Target, a helix-turn-helix protein from Halobacteroidaceae: MDFADFINGYMDKNNLSYRKMGELCSISHAEISRLAKGKEPSIKTIDKISQGTEVARNRLLKLAGYLEDDTADKNLNQQLPEEVLKLLGEEELDFLIELSQDDQRQILLKESKKLSDEDLAKIIKIIKTFATEDDVPPK

Starting design, an 81-residue minibinder: SNAVRREIEKIIELLRIARSLLEKLREAKRRGDEEAVKIDSRILNAILGFIQYKFSGNSEVATEELIDEWVSIYREFIDVV

Here is the predicted structure of the unmutated complex.
């Protein structure tokens, strides 16, 4: 998914014309049209779109190709608790780091705040049932 | 078996670490350190997801006691963030 795909997808999902998208983001509708056709956004344009759509700035920077800083990979192990680094093997740590970078898990957390205690309890029963009825033998 | 026992002990340690991180998260929120809150939240959420995958992959480690602790932490986590 690139930045133009994001612009077109956001407008379609929210039933926004170029004009209404421009009003939301404080960007001219002509500029929205150029972005939808593949023009690379400036950082200032990304900031305005982030503010108007409430999409994370770093996600938009990544879609536009600005966020490719290799130092982020070096910092991930430094941000994990030392006890986790000692407890888990390399494959488990790689998976944990992938989970930490997964935006879908952050969205799930926000949606979980809307769940009642009853609904959350149902999810937990499903997890336990799922674990006992899986036929994959880990060993 | 010894393999299941080792996995259960690993999950117990991860749950203890998750509770410690939850307290760290609470402290970061109290002092208004929004960057630390984002980082610690992402790590805590990842640890909880990792434990969830362990439960899904092996019913022998998915004991009621461990699941109850996971839920307790997750509920407190939701309330903090």
């Amino acid at each position: 998914m690139d930045f133009a795909d994001f612009i077109n997808g956001y407008m379609d999902k929210n039933n926004l014309s170029y004009r209404k998208m421009g009003e939301l983001c404080s960007i001219s509708h002509a500029e929205i049209s150029r972005l939808a056709k593949g023009k690379e956004p400036s950082i200032k344009t990304i900031d305005k779109i982030s503010q108007g759509t409430e999409v994370a700035r770093n996600r938009l920077l990544k879609l536009a190709g600005y966020l490719e800083d290799d130092t982020a990979d070096k910092n991930l192990n430094q941000q994990l608790p030392e006890e986790v680094l000692k407890l888990l093997g390399e494959e488990e740590l790689d998976f944990l780091i992938e989970l930490s970078q997964d935006d879908q898990r952050q969205i799930l957390l926000k949606e979980s705040k809307k769940l009642s205690d009853e609904d959350l309890a149902k999810i937990i029963k499903i997890i336990k049932t799922f674990a006992t009825e899986d036929d994959v033998p880990p060993k | 078996s010894n393999a299941v026992r080792r996995e259960i002990e690993k999950i117990i340690e991860l749950l203890r670490i998750a509770r410690s991180l939850l307290e760290k998260l609470r402290e970061a929120k109290r002092r208004g350190d929004e960057e630390a809150v984002k980082i610690d939240s992402r790590i805590l959420n990842a640890i909880l997801g990792f434990i969830q995958y362990k439960f899904s992959g092996n019913s022998e480690v998915a004991t009621e006691e461990l699941i109850d602790e996971w839920v307790s932490i997750y509920r407190e986590f939701i309330d903090v963030v």

The site is a largely helical stretch in the target's C-terminal half. Binder helix 1 lies against target L87 and L88, helix 2 crosses target F95, L96 and L99, and helix 3 meets target L109, L120 and I124. Charged target residues such as E92, D103 and R105 border these greasy surfaces.

All structures and outcomes here come from a model, not from laboratory measurement. Each step changes the binder and is compared with the reference, the best design up to that point.

## Step 1

What does S59A, in the loop after helix 2, do?

Prediction: The change is neutral, and the starting design remains the reference. Serine only grazes target A131 and T132, and alanine grazes A131 alone, so the hydroxyl seems to contribute little.

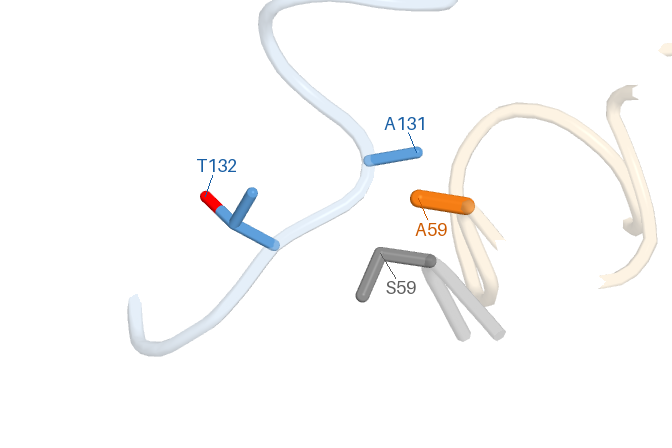
S59A near target A131 and T132, with the old side chain gray, the new one orange and target residues blue. In every panel, a dashed line is a polar contact in that particular model; the text counts only contacts that most of the models share.

## Step 2

How does L48W in helix 2 fare?

Prediction: Expected affinity holds level, and the change is not kept. Like leucine, tryptophan only brushes target R105, so its large ring finds no new partner. Binder N45 loses hydrogen bonds to R105 at no evident net cost.

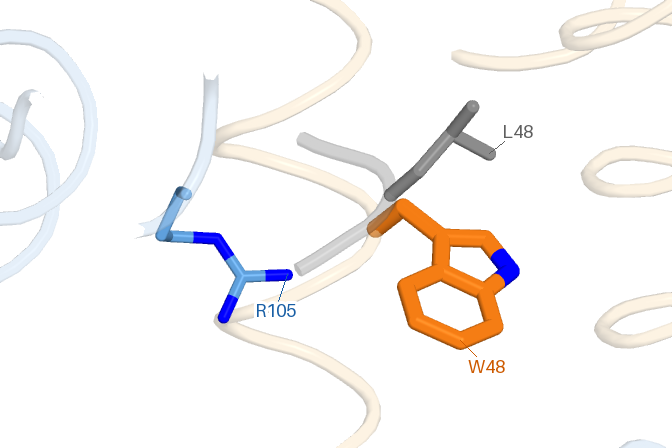
L48W beside target R105.

## Step 3

What follows from R42W in helix 2?

Prediction: The design is less likely to bind, by the model, and is dropped. Arginine forms a salt bridge with target D103 and a hydrogen bond to the target S100 backbone. Tryptophan instead rests against target K74, N75, L76 and S100. That packing, even with a new bridge from binder E35 to target K74, apparently cannot replace arginine's polar bonds.

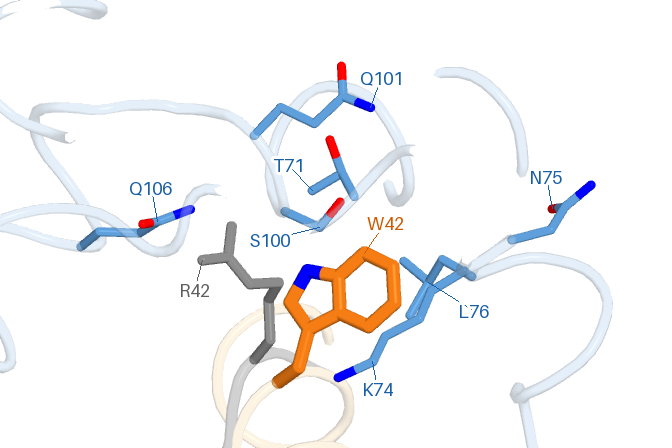
R42W with target K74, N75, L76, S100 and Q106.

## Step 4

Does G57Q, at the end of helix 2, matter?

Prediction: The change is neutral and is left behind. Neither residue stays in contact with the target. Elsewhere, binder R75 gains a salt bridge to target D117 while binder R42 loses its packing against target Q106.

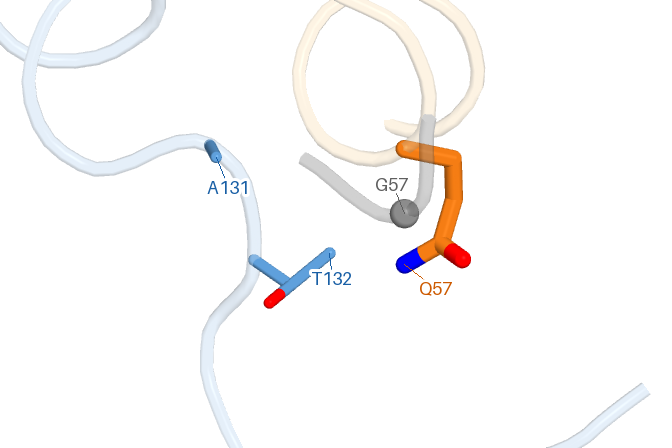
G57Q with target A131 and T132.

## Step 5

What is the effect of Y53H/F77L, in helices 2 and 3?

Prediction: The pair is expected to enhance affinity and becomes the reference. Histidine keeps tyrosine's contact with target F95 but gives up L99, and leucine meets target L109 as phenylalanine did. Binder I43 gains target L76, while binder F50 loses target L96. Smaller side chains may let the helices settle better, but neither change can be credited alone.

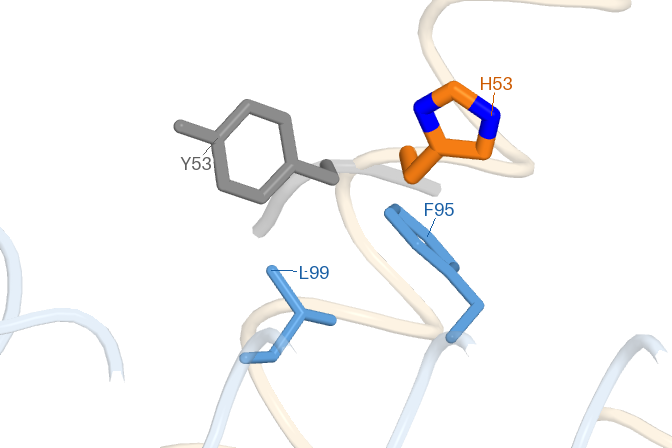
Y53H with target F95 and L99.

## Step 6

What happens with A46G in the middle of helix 2?

Prediction: Computed affinity rises, and G46 joins the reference. Alanine sits against target L99 and S100, which glycine only skims. New hydrogen bonds link binder S41 to target Q106, and binder R42 to target S100 and Q101. Glycine usually destabilizes a helix, but here removing the methyl group may let neighbouring polar groups reach their partners.

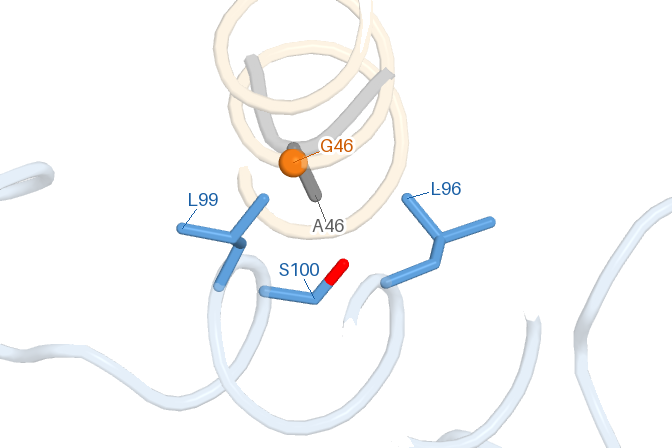
A46G facing target L96, L99 and S100.

## Step 7

How does the design respond to I67D in helix 3?

Prediction: The change is strongly deleterious and is discarded. Isoleucine lies against target K128. Aspartate might seem a natural partner for lysine, yet it makes no lasting contact, and the binder shifts position. The spot probably calls for nonpolar packing rather than charge pairing.

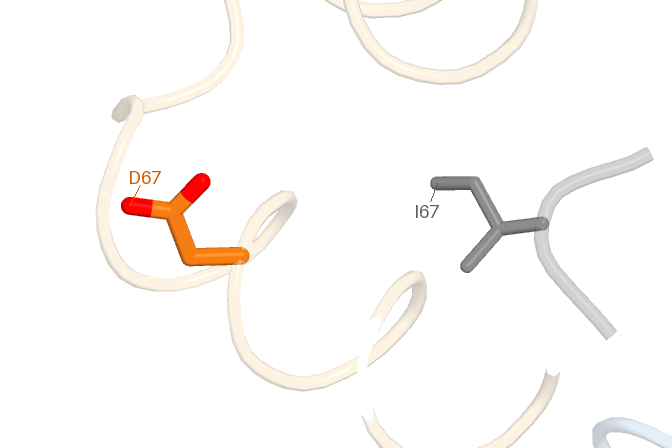
I67D, with the old binder laid onto the new pose and no target residue near enough to draw.

## Step 8

What does R42Y do in helix 2?

Prediction: Modelled affinity falls, so R42 stays. Tyrosine retains the backbone hydrogen bond to target S100 and the packing against Q106, but loses the D103 salt bridge and the bond to the Q101 backbone. Binder S41 also lets go of target Q106. As with tryptophan, an uncharged ring seems a poor substitute for arginine's charge and hydrogen-bond donors.

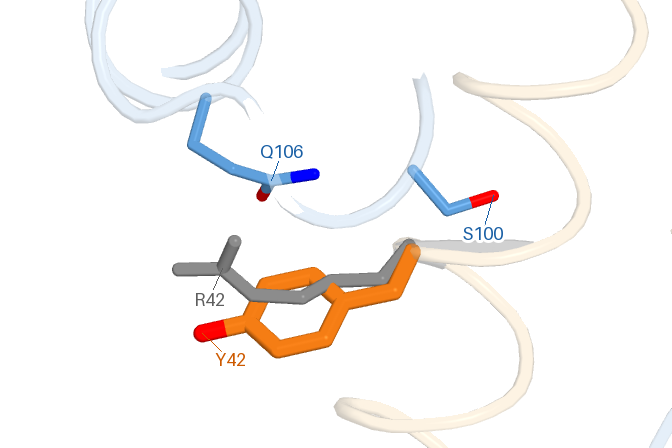
R42Y with target S100 and Q106, the old binder laid onto the new pose.

## Step 9

How does S56V, late in helix 2, compare?

Prediction: The design is about as likely to bind as before, by the model, and the reference stands. Serine grazes target F130 and E133, whereas valine settles against target A131. This small contact at the edge of the site appears to add little.

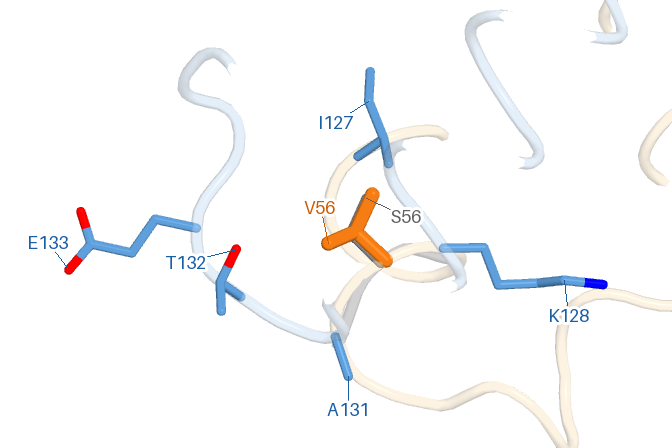
S56V near target I127, A131 and E133, the old binder laid onto the new pose.

## Step 10

What comes of E13L in helix 1?

Prediction: Expected affinity is essentially unchanged, and E13 stays. Both residues lie against target L87. Leucine removes a negative charge close to target E83, but any repulsion there seems mild, or is offset by binder R75 losing contact with target L120.

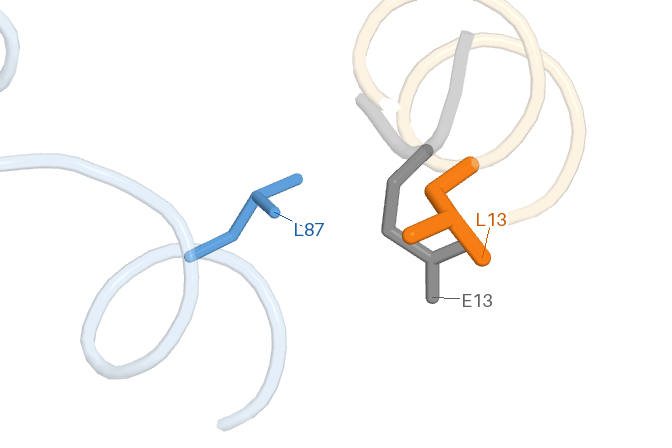
E13L against target L87.

## Step 11

What does L48Y do in helix 2?

Prediction: The change is beneficial, and this design becomes the reference. Tyrosine brushes target I127 as well as R105. Helix 3 gains packing, with binder I67, V71 and I78 reaching target A131, K128 and L109 respectively. Binder N45 loses hydrogen bonds to target R105, as it did with tryptophan. Since tryptophan brought no gain, the benefit may lie in how tyrosine helps seat helix 3 rather than in aromatic bulk.

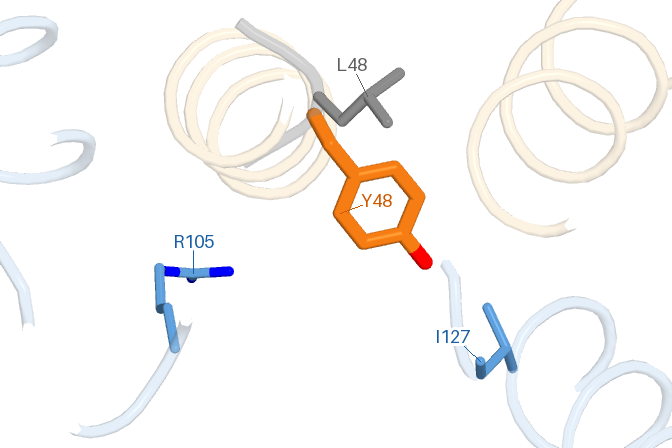
L48Y with target R105 and I127.

## Step 12

How does K10R/E13F in helix 1 fare?

Prediction: The pair is expected to reduce affinity sharply and is not kept. Arginine preserves the salt bridge to target E92 and bonds to the L87 backbone, but loses L88. Phenylalanine lies against target E83 and L87. Farther away, binder S41 loses its bond to target Q106, and binder R42 loses contacts it had with target E68 and S100. The local contacts do not explain so large a drop, and the two changes cannot be separated.

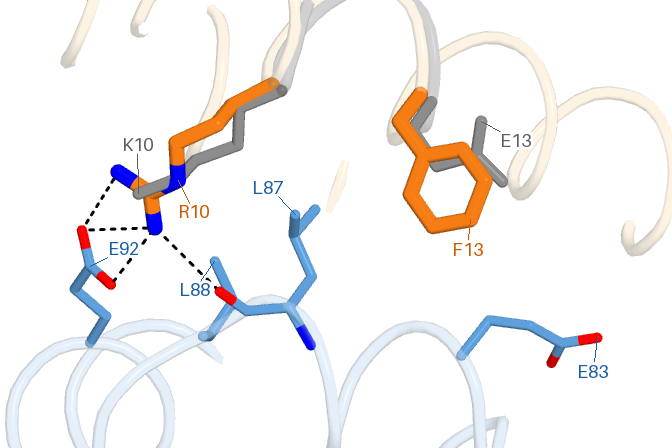
K10R/E13F with target E83, L87, L88 and E92.

## Step 13

What is the result of F50H in helix 2?

Prediction: Computed affinity falls steeply, so F50 stays. Phenylalanine nestles among target L88, E92, F95 and L96, while histidine keeps only L88 and E92. A smaller, more polar ring probably leaves this hydrophobic patch poorly covered.

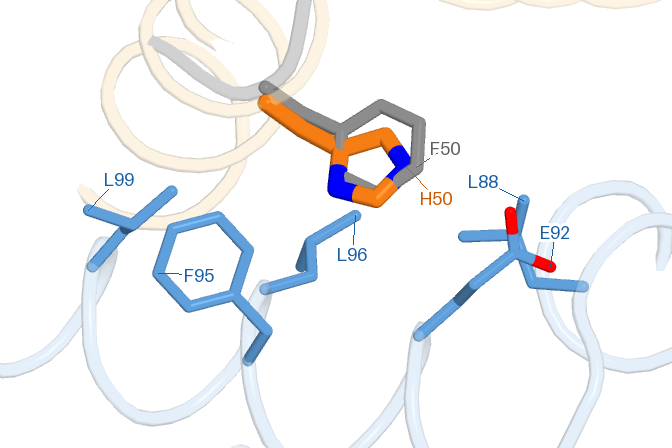
F50H among target L88, E92, F95, L96 and L99.

## Step 14

What does L77F/V81A, near the binder's C-terminus, do?

Prediction: The design is much less likely to bind, by the model, and is set aside. Both positions still touch target L109, and alanine adds a backbone hydrogen bond to target K113. However, binder K38 and R42 part from target E68, and binder S41 from target Q106. Altered packing at one end may disturb the other, though neither change is isolated.

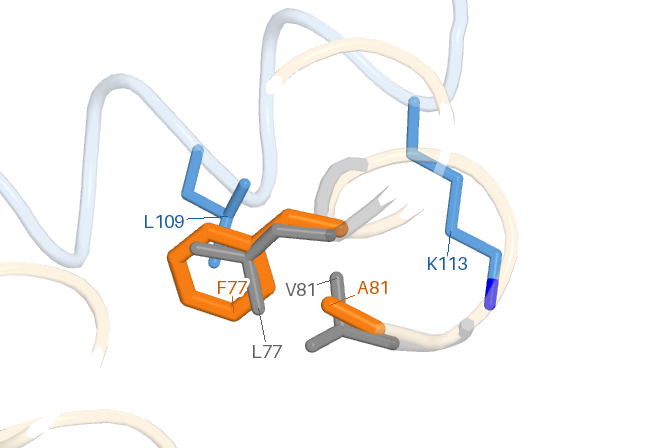
L77F/V81A with target L109 and K113.

## Step 15

What follows from R42E/L77F, in helices 2 and 3?

Prediction: The pair is strongly deleterious, and the reference is unchanged. The model cannot place this binder reliably, so its contacts are unknown. Glutamate would put a negative charge where arginine pairs with target E68 and D103, making repulsion plausible. Yet L77F, at the target L109 contact, also features in step 14 and may share the blame.

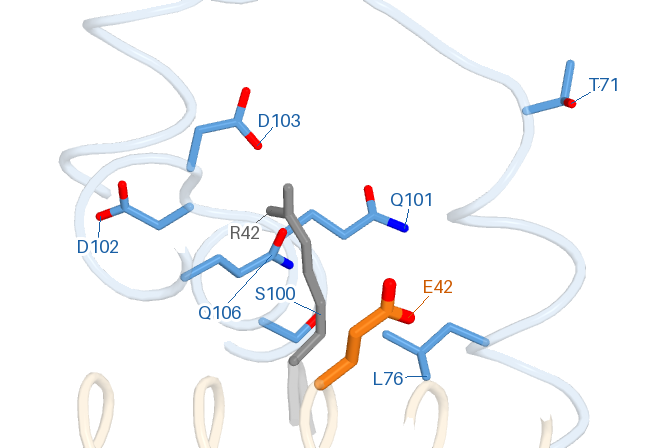
R42E with target L76, S100, Q101, D103 and Q106.

## Step 16

How does K10L/G46A, in helices 1 and 2, compare?

Prediction: Modelled affinity drops heavily, and neither change is kept. No dependable arrangement of the complex emerges. Leucine cannot form lysine's salt bridge with target E92, and alanine restores the methyl group facing target L99 and S100. Both could hurt, but their shares are unknown.

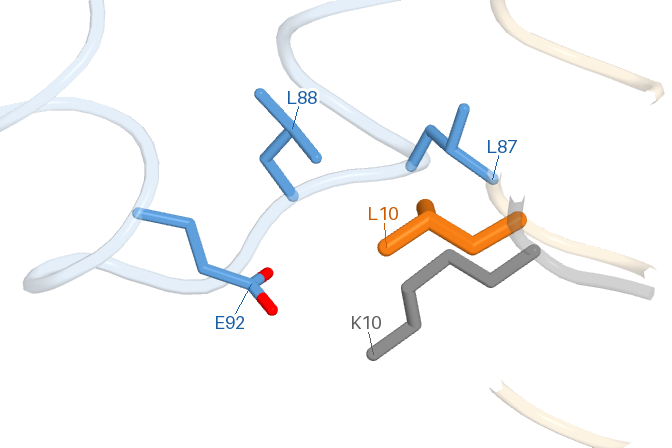
K10L with target L87, L88 and E92.

## Step 17

What happens with R75A/V81P, in helix 3 and the tail?

Prediction: A large loss of affinity is expected, and the pair is dropped. Arginine lightly touches target D117, L120, A121 and I124, while alanine reaches only I124. Proline gives up valine's packing against target L109 and just grazes K113. Binder S41 and R42 lose contacts too. A looser hold by this end of the binder is a plausible cause, through either change or both.

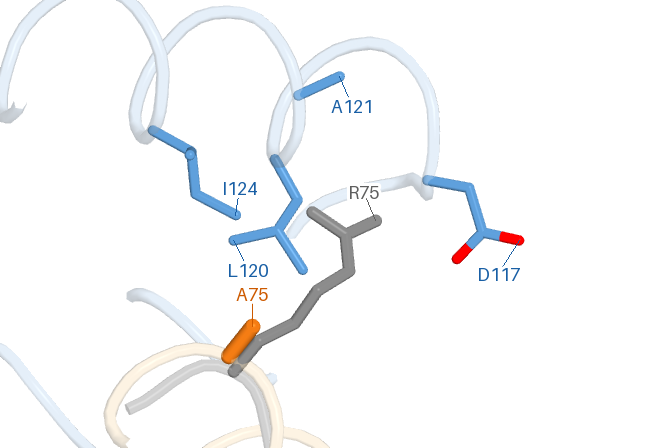
R75A with target D117, L120, A121 and I124.

## Step 18

What does G46T do in helix 2?

Prediction: The design is far less likely to bind, by the model, so G46 stays. Threonine presses against target L96, L99 and S100, where glycine makes only light contact. Meanwhile, binder S41 loses its bond to target Q106, and binder R42 loses its bridge to target E68 and backbone bond to target S100. The branched side chain probably holds the helix away, consistent with glycine outperforming alanine in step 6.

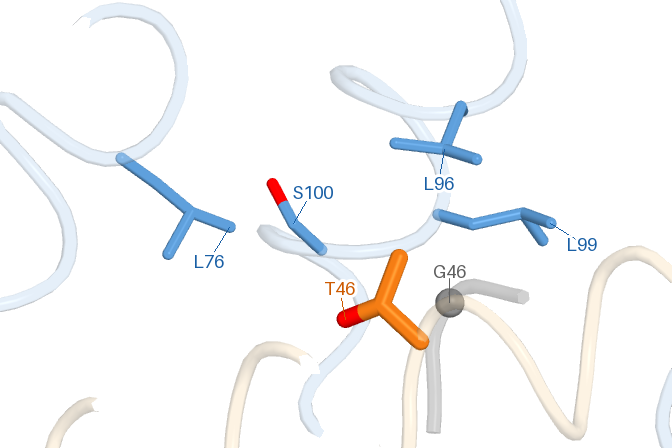
G46T with target L76, L96, L99 and S100.

## The resulting design

The best design overall comes from step 11 and carries A46G/L48Y/Y53H/F77L. It is predicted to be far more likely to bind than the start, with a confidently modelled interface.

Final sequence: SNAVRREIEKIIELLRIARSLLEKLREAKRRGDEEAVKIDSRILNGIYGFIQHKFSGNSEVATEELIDEWVSIYRELIDVV

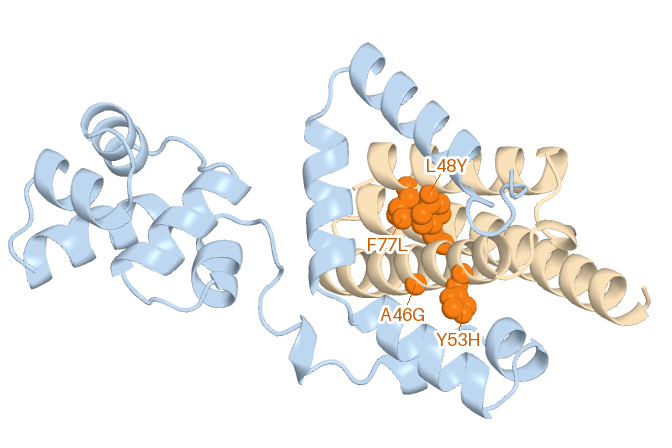
The final complex, with the target pale blue, the binder pale orange and side chains that differ from the start as orange spheres.

## What this target wants

The predictions favor a close-fitting helix 2. Binder position 42 suits arginine, which pairs with target E68 and D103 and bonds to the Q101 backbone. Position 46 does best as glycine, apparently leaving room for binder S41 and R42 to form hydrogen bonds. Position 50 suits a large nonpolar ring against target L88, F95 and L96, and position 48 does better with tyrosine than with leucine or tryptophan.

On helix 3, the model favors nonpolar isoleucine at 67, against target K128 and A131. Binder H53 and L77, facing target F95 and L109, are supported only as a pair. The evidence for keeping binder K10, R75 and V81 likewise comes only from combined changes. Binder positions 56, 57 and 59 tolerate the substitutions tried, and 13 accepts leucine.

The predictions argue against aromatic or acidic residues at 42, added bulk at 46, histidine at 50 and aspartate at 67. Extra packing is not expected to help when it costs the polar bonds around binder R42.